The target is a winged helix-turn-helix domain-containing protein from Gammaproteobacteria.

Target sequence: AGRSRAVPAHQLRGRRRLTRKEYAVLAALARHLGRVVTQQQLLKDIWGPTHVEDTHYLRVVVGHLRQKLGDDPASPRFLVTEAGVGYRLRDS

Starting nanobody, numbered sequentially rather than by an antibody scheme: QVQLVESGGGMVQPGGSLRLSCAASGFISSNYWMSWVRRAPGKGPEWVSSILQKKGIMLYADSVKGRFTISRDNAKNTLYLQMNSLKPEDTALYYCAKGQSVSGGNRRDWGQGTQVTVSS

Structure prediction before any mutation:
Amino acid sequence: AGRSRAVPAHQLRGRRRLTRKEYAVLAALARHLGRVVTQQQLLKDIWGPTHVEDTHYLRVVVGHLRQKLGDDPASPRFLVTEAGVGYRLRDS
Amino acid sequence: QVQLVESGGGMVQPGGSLRLSCAASGFISSNYWMSWVRRAPGKGPEWVSSILQKKGIMLYADSVKGRFTISRDNAKNTLYLQMNSLKPEDTALYYCAKGQSVSGGNRRDWGQGTQVTVSS
């Protein structure tokens, strides 16, 4: 199930730390690398079932992840938004 | 051409440790997501861990977090999985992969795997 909320933050190379939410989102995407994970599933698993409509929370976290990955939203190399559906982590 | 060769598997008692290796050739593995995926007898592939070395990111499945450590040696273009506190449920054929495809199990970019058997 999606009860990995208490995982510790991991340091990125160059001292950019991932928060617990950032790690959880990235790990959920990495589990299904290359495939879309829906925003509802990410919100449910990471913020809880009462937050499945709070897409703003997820959007902020993804934005921070993009900054830490050095990802350009206009030409993403790592995190891809699938509009209205969710996100996927590219394998290359 | 991309080649991945896993090694370091074996038989070990519960609580033991093993270190798996994945020698990569034909590409610079530090620039890509590299993953460990395992397949227990009669089960589908299960994602274990991934690393994106260039960004210093290491990720783990809940079932192995705190017990397994993914790492790389740039000079040897080699991926490692240090497995501590091994349990019988860790018994599986372990593959390394360039990128990953946990859900589909397309293993064209995976090696033949290395067997880990944890038995009492």

All structures and binding changes here are computed predictions, not laboratory measurements.

## Candidate 1: positions 33 and 54

Glutamate in place of the binder's Trp33, with glutamine in place of Lys54, appears to impair predicted binding severely. In the starting design, Trp33 of CDR1 rests against target Leu33 and Leu89, while Lys54 has no stable partner. The variant cannot be placed reliably, plausibly because a carboxylate suits those leucines poorly. The start remains the current lead.

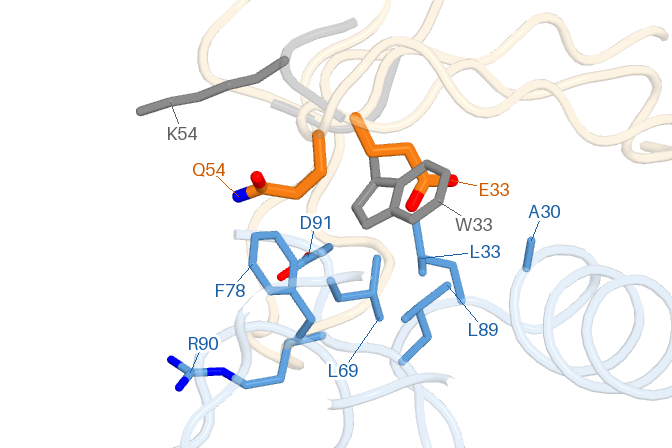
Glutamate 33 and glutamine 54 on the earlier pose near target Leu33 and Leu89, with old side chains gray, new ones orange and target residues blue. Only one of the repeated predictions is pictured each time, with dashes for its possible hydrogen bonds; the text goes by what most predictions agree on, which may be fewer bonds.

## Candidate 2: positions 58 and 59

Carrying glycine in place of Met58 and tryptophan in place of Leu59, the binder forms a far weaker predicted interaction than the current lead. Met58 only grazes the target, but Leu59 of CDR2 sits against its helical residues Tyr23, Leu26 and Ala27. No dependable pose emerges. Tryptophan may be too bulky here, and glycine may loosen the backbone.

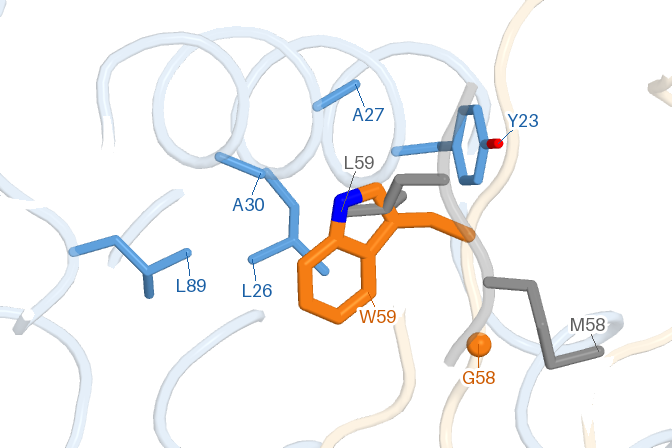
Tryptophan 59 and glycine 58, with target Tyr23, Leu26 and Ala27.

## Candidate 3: positions 55 and 100

Predicted binding with tryptophan in place of Lys55 and valine in place of Gln100 is likely worse than the current lead's. Tryptophan still touches target Leu69 and Phe78 but lacks lysine's hydrogen bond to the Leu69 backbone. In CDR3, valine gives up glutamine's contact with target Asp91. Either loss could matter.

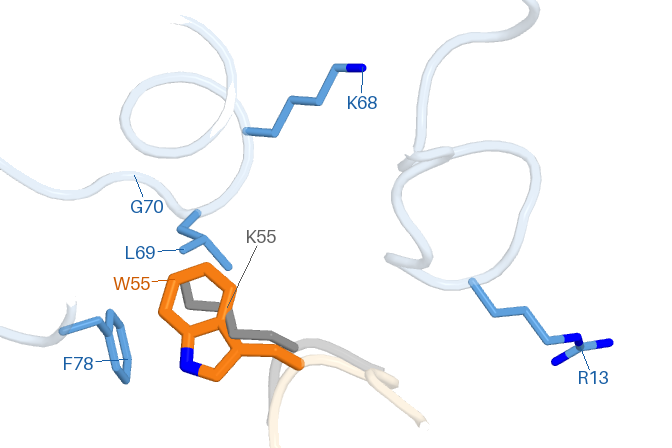
Tryptophan 55, with target Leu69 and Phe78.

## Candidate 4: positions 55 and 59

Methionine in place of Lys55, with glutamine in place of Leu59, is predicted to impair binding greatly. The variant's placement is uncertain. Methionine's side chain cannot donate the hydrogen bond to target Leu69, and glutamine brings a polar amide to a largely nonpolar patch, so both may contribute.

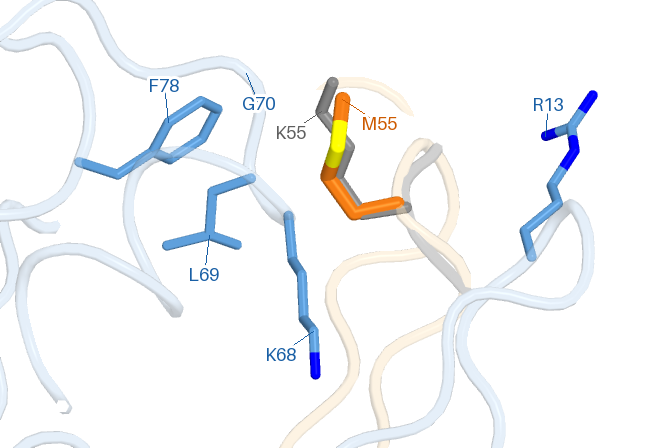
Methionine 55 on the earlier pose, near target Leu69 and Phe78.

## Candidate 5: positions 59 and 103

With glycine in place of Leu59 and arginine in place of Ser103, the modelled interaction is much weaker than the current lead's. Ser103 merely brushes target Arg35, whereas glycine removes an entire side chain from the target helix. That lost packing is the likelier cause, though no reliable structure confirms it.

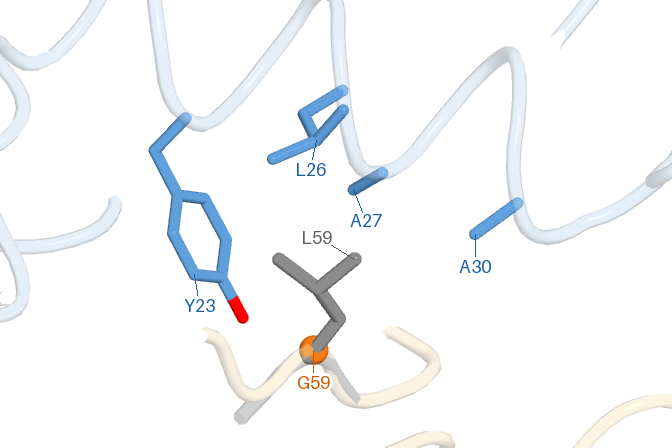
Glycine 59 on the earlier pose, near target Tyr23, Leu26 and Ala27.

## Candidate 6: positions 57 and 59

Expected binding for valine in place of Ile57 and tyrosine in place of Leu59 falls far below the current lead's. No convincing pose results. Valine shortens a side chain that reaches target Leu12 and Leu26, while tyrosine may crowd the helix beside position 59.

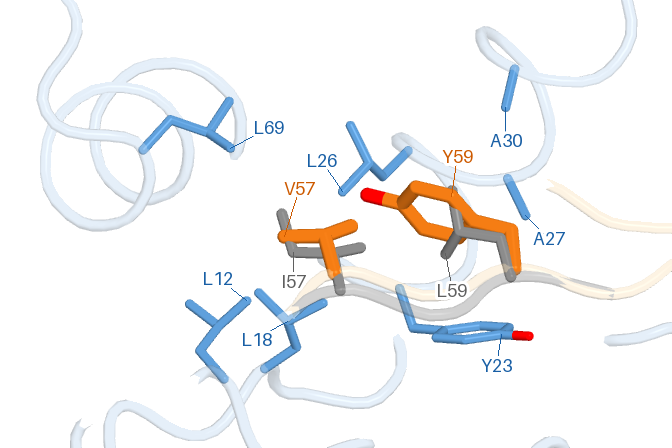
Valine 57 and tyrosine 59 on the earlier pose, near target Leu12, Tyr23 and Leu26.

## Candidate 7: positions 59 and 102

Phenylalanine in place of Leu59, with glutamine in place of Val102, appears to reduce predicted binding sharply. The complex is poorly defined, but Val102 has no consistent target contact, so suspicion falls on phenylalanine. Hydrophobicity alone may not suffice, since a flat ring fills space differently from branched leucine.

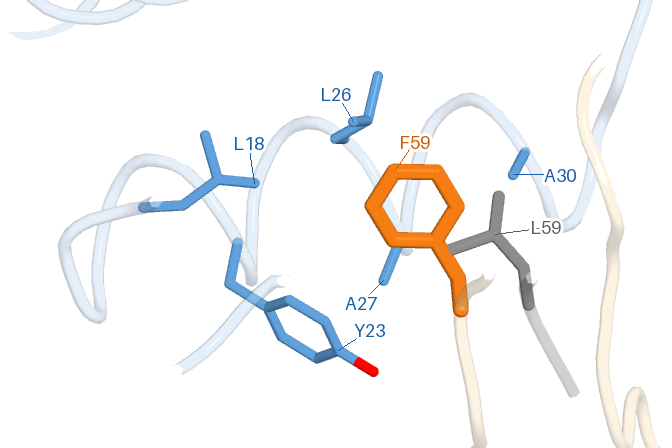
Phenylalanine 59, with target Tyr23, Leu26 and Ala27.

## Candidate 8: positions 54 and 59

Carrying tryptophan in place of both Lys54 and Leu59, the binder is predicted to hold the target far more weakly than the current lead. Again there is no trustworthy pose. Tryptophan 59 has now fared badly alongside two different replacements, which supports the idea that space there is limited.

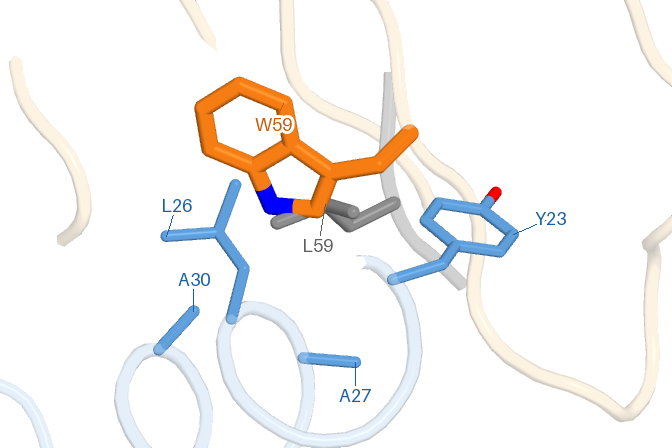
Tryptophan 59, with target Tyr23, Leu26, Ala27 and Ala30.

## Candidate 9: positions 99 and 100

Predicted binding with arginine in place of Gly99 and lysine in place of Gln100 is about equal to the current lead's. The binder shifts, Arg99 forms a salt bridge with target Asp91, and Lys100 trades glutamine's Asp91 contact for a hydrogen bond to the backbone of target Arg31. Such polar contacts may only repay the cost of shedding water. Neither replacement is kept.

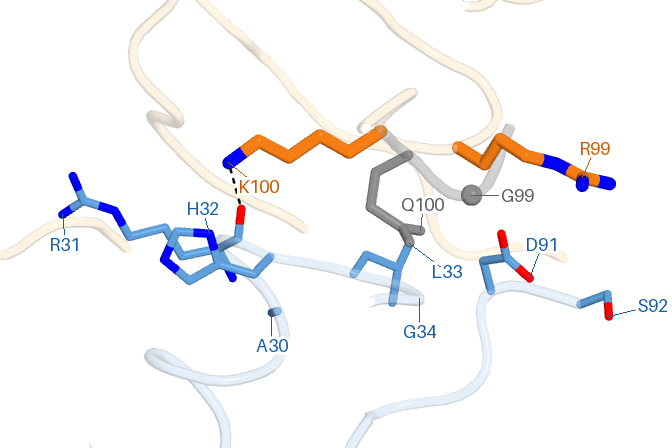
Arginine 99 and lysine 100, with target Arg31 and Asp91.

## Candidate 10: positions 56 and 59

Threonine in place of Gly56, with aspartate in place of Leu59, appears to damage modelled binding badly. No clear pose is found. Burying aspartate's charge against target Leu26 and Ala27 should be costly, and threonine may strain the loop where Gly56 skims target Gln11 and Leu12.

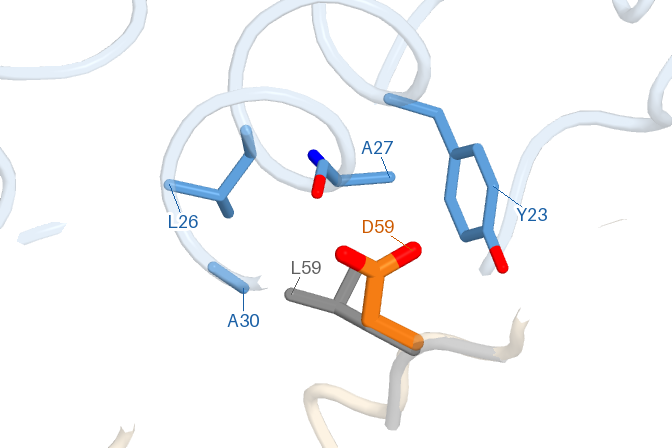
Aspartate 59 on the earlier pose, near target Tyr23, Leu26 and Ala27.

## Candidate 11: positions 32 and 57

With alanine in place of Tyr32 and tyrosine in place of Ile57, the predicted interaction is stronger than the current lead's. Position 32 has no lasting contact before or after. Ile57 touches target Leu12 and Leu26; in a shifted pose, Tyr57 lies against target Arg15, Leu18 and Leu69 and hydrogen bonds to the backbones of Arg16 and Lys68.

Binder Trp33 also gains target Leu26, and the binder's Gly56 backbone bonds to target Arg15. Tyrosine's combination of ring and hydroxyl probably helps, although it is not tested alone. This candidate becomes the current lead.

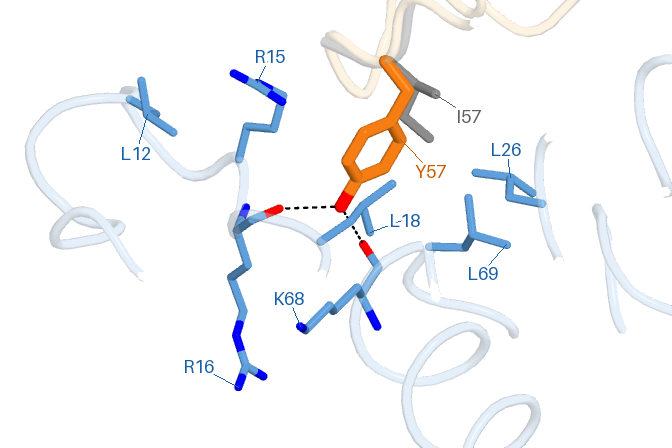
Tyrosine 57, with target Arg15, Arg16, Leu18, Lys68 and Leu69.

## Candidate 12: positions 59 and 101

Computed binding for lysine in place of Leu59 and isoleucine in place of Ser101 is far worse than the current lead's. The variant has no settled placement. Ser101 only skims target Leu33, so the likelier problem is a charge, this time positive, against the nonpolar helix face.

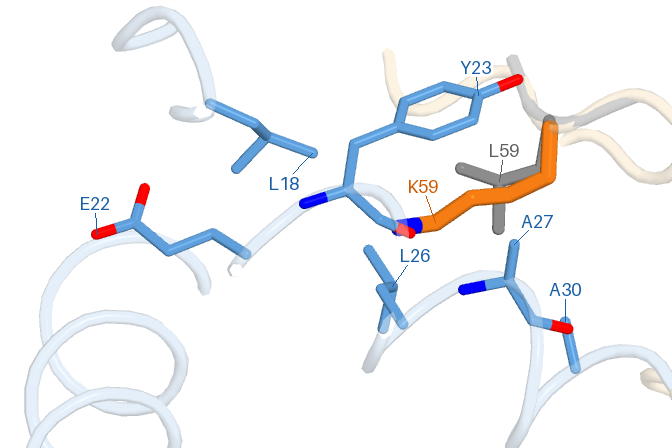
Lysine 59 on the earlier pose, near target Tyr23, Leu26 and Ala27.

## Candidate 13: positions 50 and 99

Tryptophan in place of Ser50, with asparagine in place of Gly99, appears to impair predicted binding. Both positions gain contacts: Trp50 meets target Ala30 and Arg31, and Asn99 bonds to the backbone of target Asp91. However, binder Trp47 and Leu52 lose target Ala27 and Phe78 respectively, and binder Lys54 nears the like-charged target Arg77. These costs may outweigh the gains.

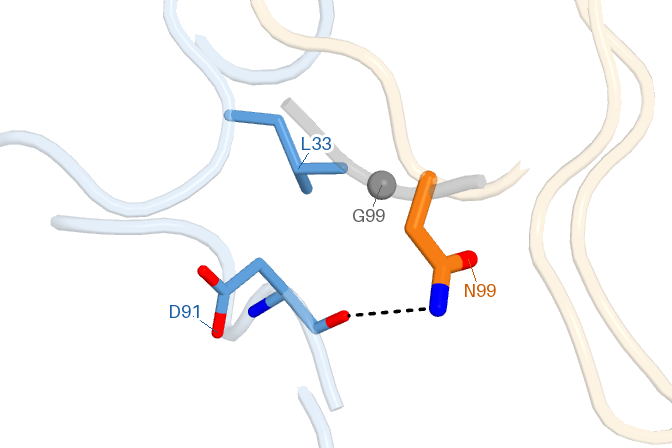
Asparagine 99, with target Leu33 and Asp91.

## Candidate 14: positions 33 and 57

Carrying methionine in place of Trp33 and arginine in place of Tyr57, the binder forms a far weaker modelled interaction than the current lead. The pose changes: Met33 meets target Tyr23, Ala27 and Ala30 instead of the leucines, and Arg57 leaves tyrosine's site for target Arg77, Phe78 and Ser92. Binder Leu52, Lys55 and Gly56 lose contacts too, suggesting that one or both rings anchor the pose.

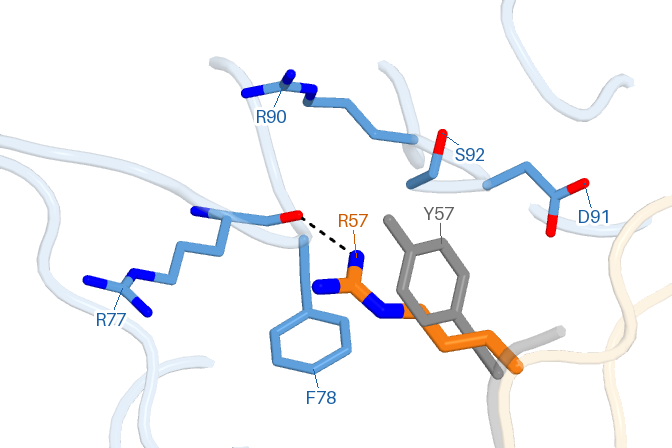
Arginine 57 near target Arg77, Phe78 and Ser92, with the old binder laid onto the new pose.

## Candidate 15: positions 33 and 59

Expected binding with aspartate in place of Trp33 and tyrosine in place of Leu59 is much poorer than the current lead's. No credible pose appears. Both original residues touch target Leu26, so the pair probably disrupts one hydrophobic surface from two sides.

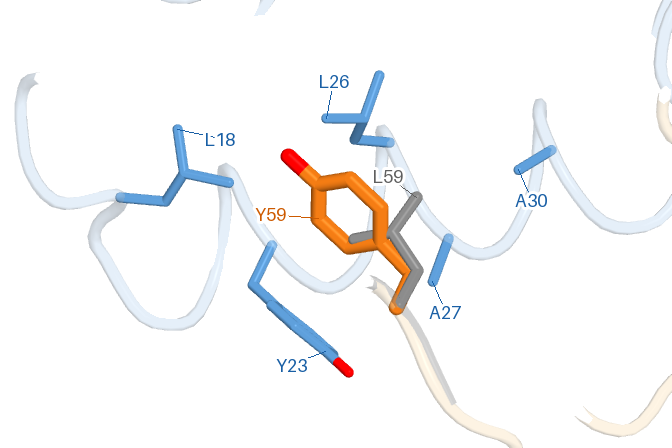
Tyrosine 59 on the earlier pose, near target Tyr23, Leu26 and Ala27.

## Candidate 16: positions 33 and 54

Tyrosine in place of Trp33, with serine in place of Lys54, appears to improve predicted binding. Tyr33 retains only Leu89 among tryptophan's target partners, and position 54 still has no stable contact. As the pose shifts, binder Pro45, Gln53 and Ser101 reach target Leu33, Phe78 and Asp91 respectively. These contacts may help, as may removing a positive charge near target Arg77, but the effects cannot be separated. Both replacements enter the current lead.

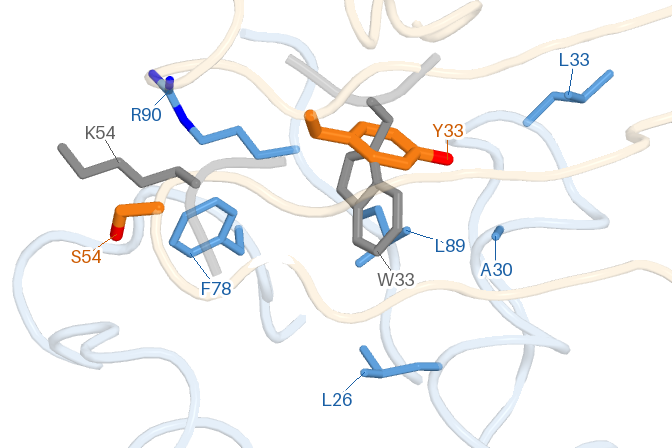
Tyrosine 33 and serine 54, with target Leu33, Phe78 and Leu89.

## Candidate 17: positions 57 and 100

With isoleucine in place of Tyr57 and alanine in place of Gln100, the predicted interaction is far weaker than the current lead's. Isoleucine touches target Leu12, Leu26 and Leu69 but lacks tyrosine's hydrogen bond to the backbone of target Arg16. Position 100 loses its backbone bond to target Asp91. In the altered pose, binder Tyr33 gains contacts while Pro45 loses one. The result fits an important role for Tyr57 without isolating it.

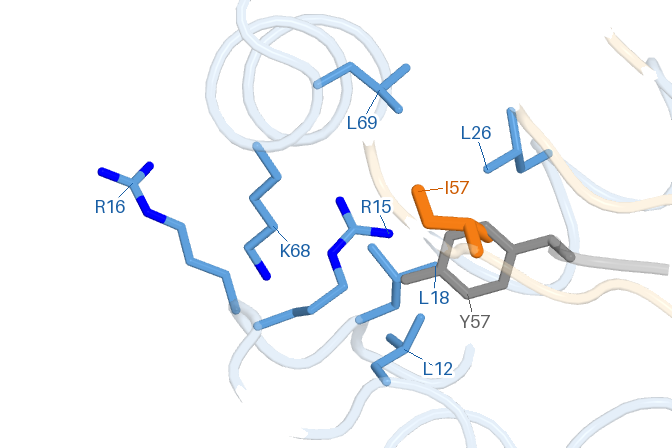
Isoleucine 57, with target Leu12, Arg16, Leu26 and Leu69.

## Candidate 18: positions 31 and 33

Predicted binding for aspartate in place of Asn31 and tryptophan in place of Tyr33 is likely better than the current lead's. Where Asn31 only brushes target Arg77, Asp31 forms a salt bridge with it and touches target Phe78. Trp33 again spans target Leu26, Leu33 and Leu89. The pose adjusts, restoring binder Lys55's bond to target Leu69 while binder Pro45 and Gln53 lose contacts. Charge pairing and broader packing may both contribute, and both replacements are kept.

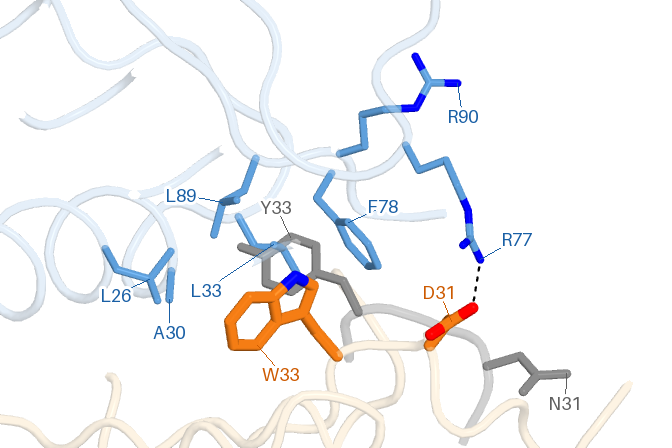
Aspartate 31 and tryptophan 33, with target Leu26, Leu33, Arg77, Phe78 and Leu89.

## What the predictions favor

Candidate 18 is the best overall, with a confidently modelled interface and far better predicted binding than the start. It differs from the start by Asp31, Ala32, Ser54 and Tyr57.

Final sequence: QVQLVESGGGMVQPGGSLRLSCAASGFISSDAWMSWVRRAPGKGPEWVSSILQSKGYMLYADSVKGRFTISRDNAKNTLYLQMNSLKPEDTALYYCAKGQSVSGGNRRDWGQGTQVTVSS

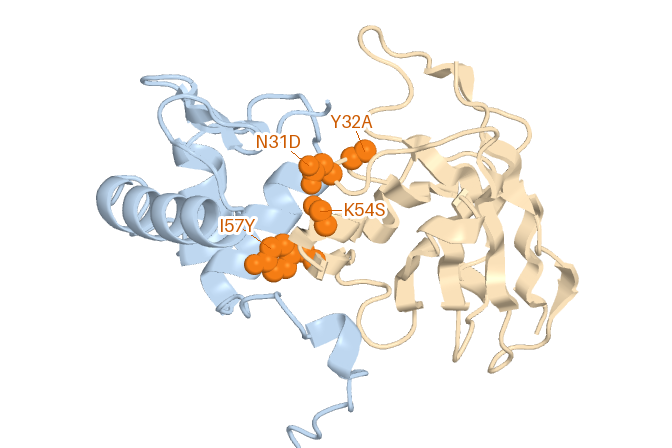
The final complex, with the target pale blue, the binder pale orange and side chains that differ from the start as orange spheres.

The predictions favor leucine at binder position 59, against the target helix, and an aromatic ring at 33, against target Leu89. At 57 they favor tyrosine, which combines packing with a hydrogen bond to the target backbone. Around this core, binder Asp31 pairs with target Arg77, and binder Lys55 bonds to the backbone of target Leu69. The binder's Leu52 and Gly56 and its framework residues Trp47, Tyr60 and Lys65 complete the interface.

They disfavor aromatic, polar or charged residues or glycine at 59, acids at 33, loss of Tyr57, and extra bulk at 50 or 55. Because every candidate changes two residues, each preference is an inference, best supported at position 59.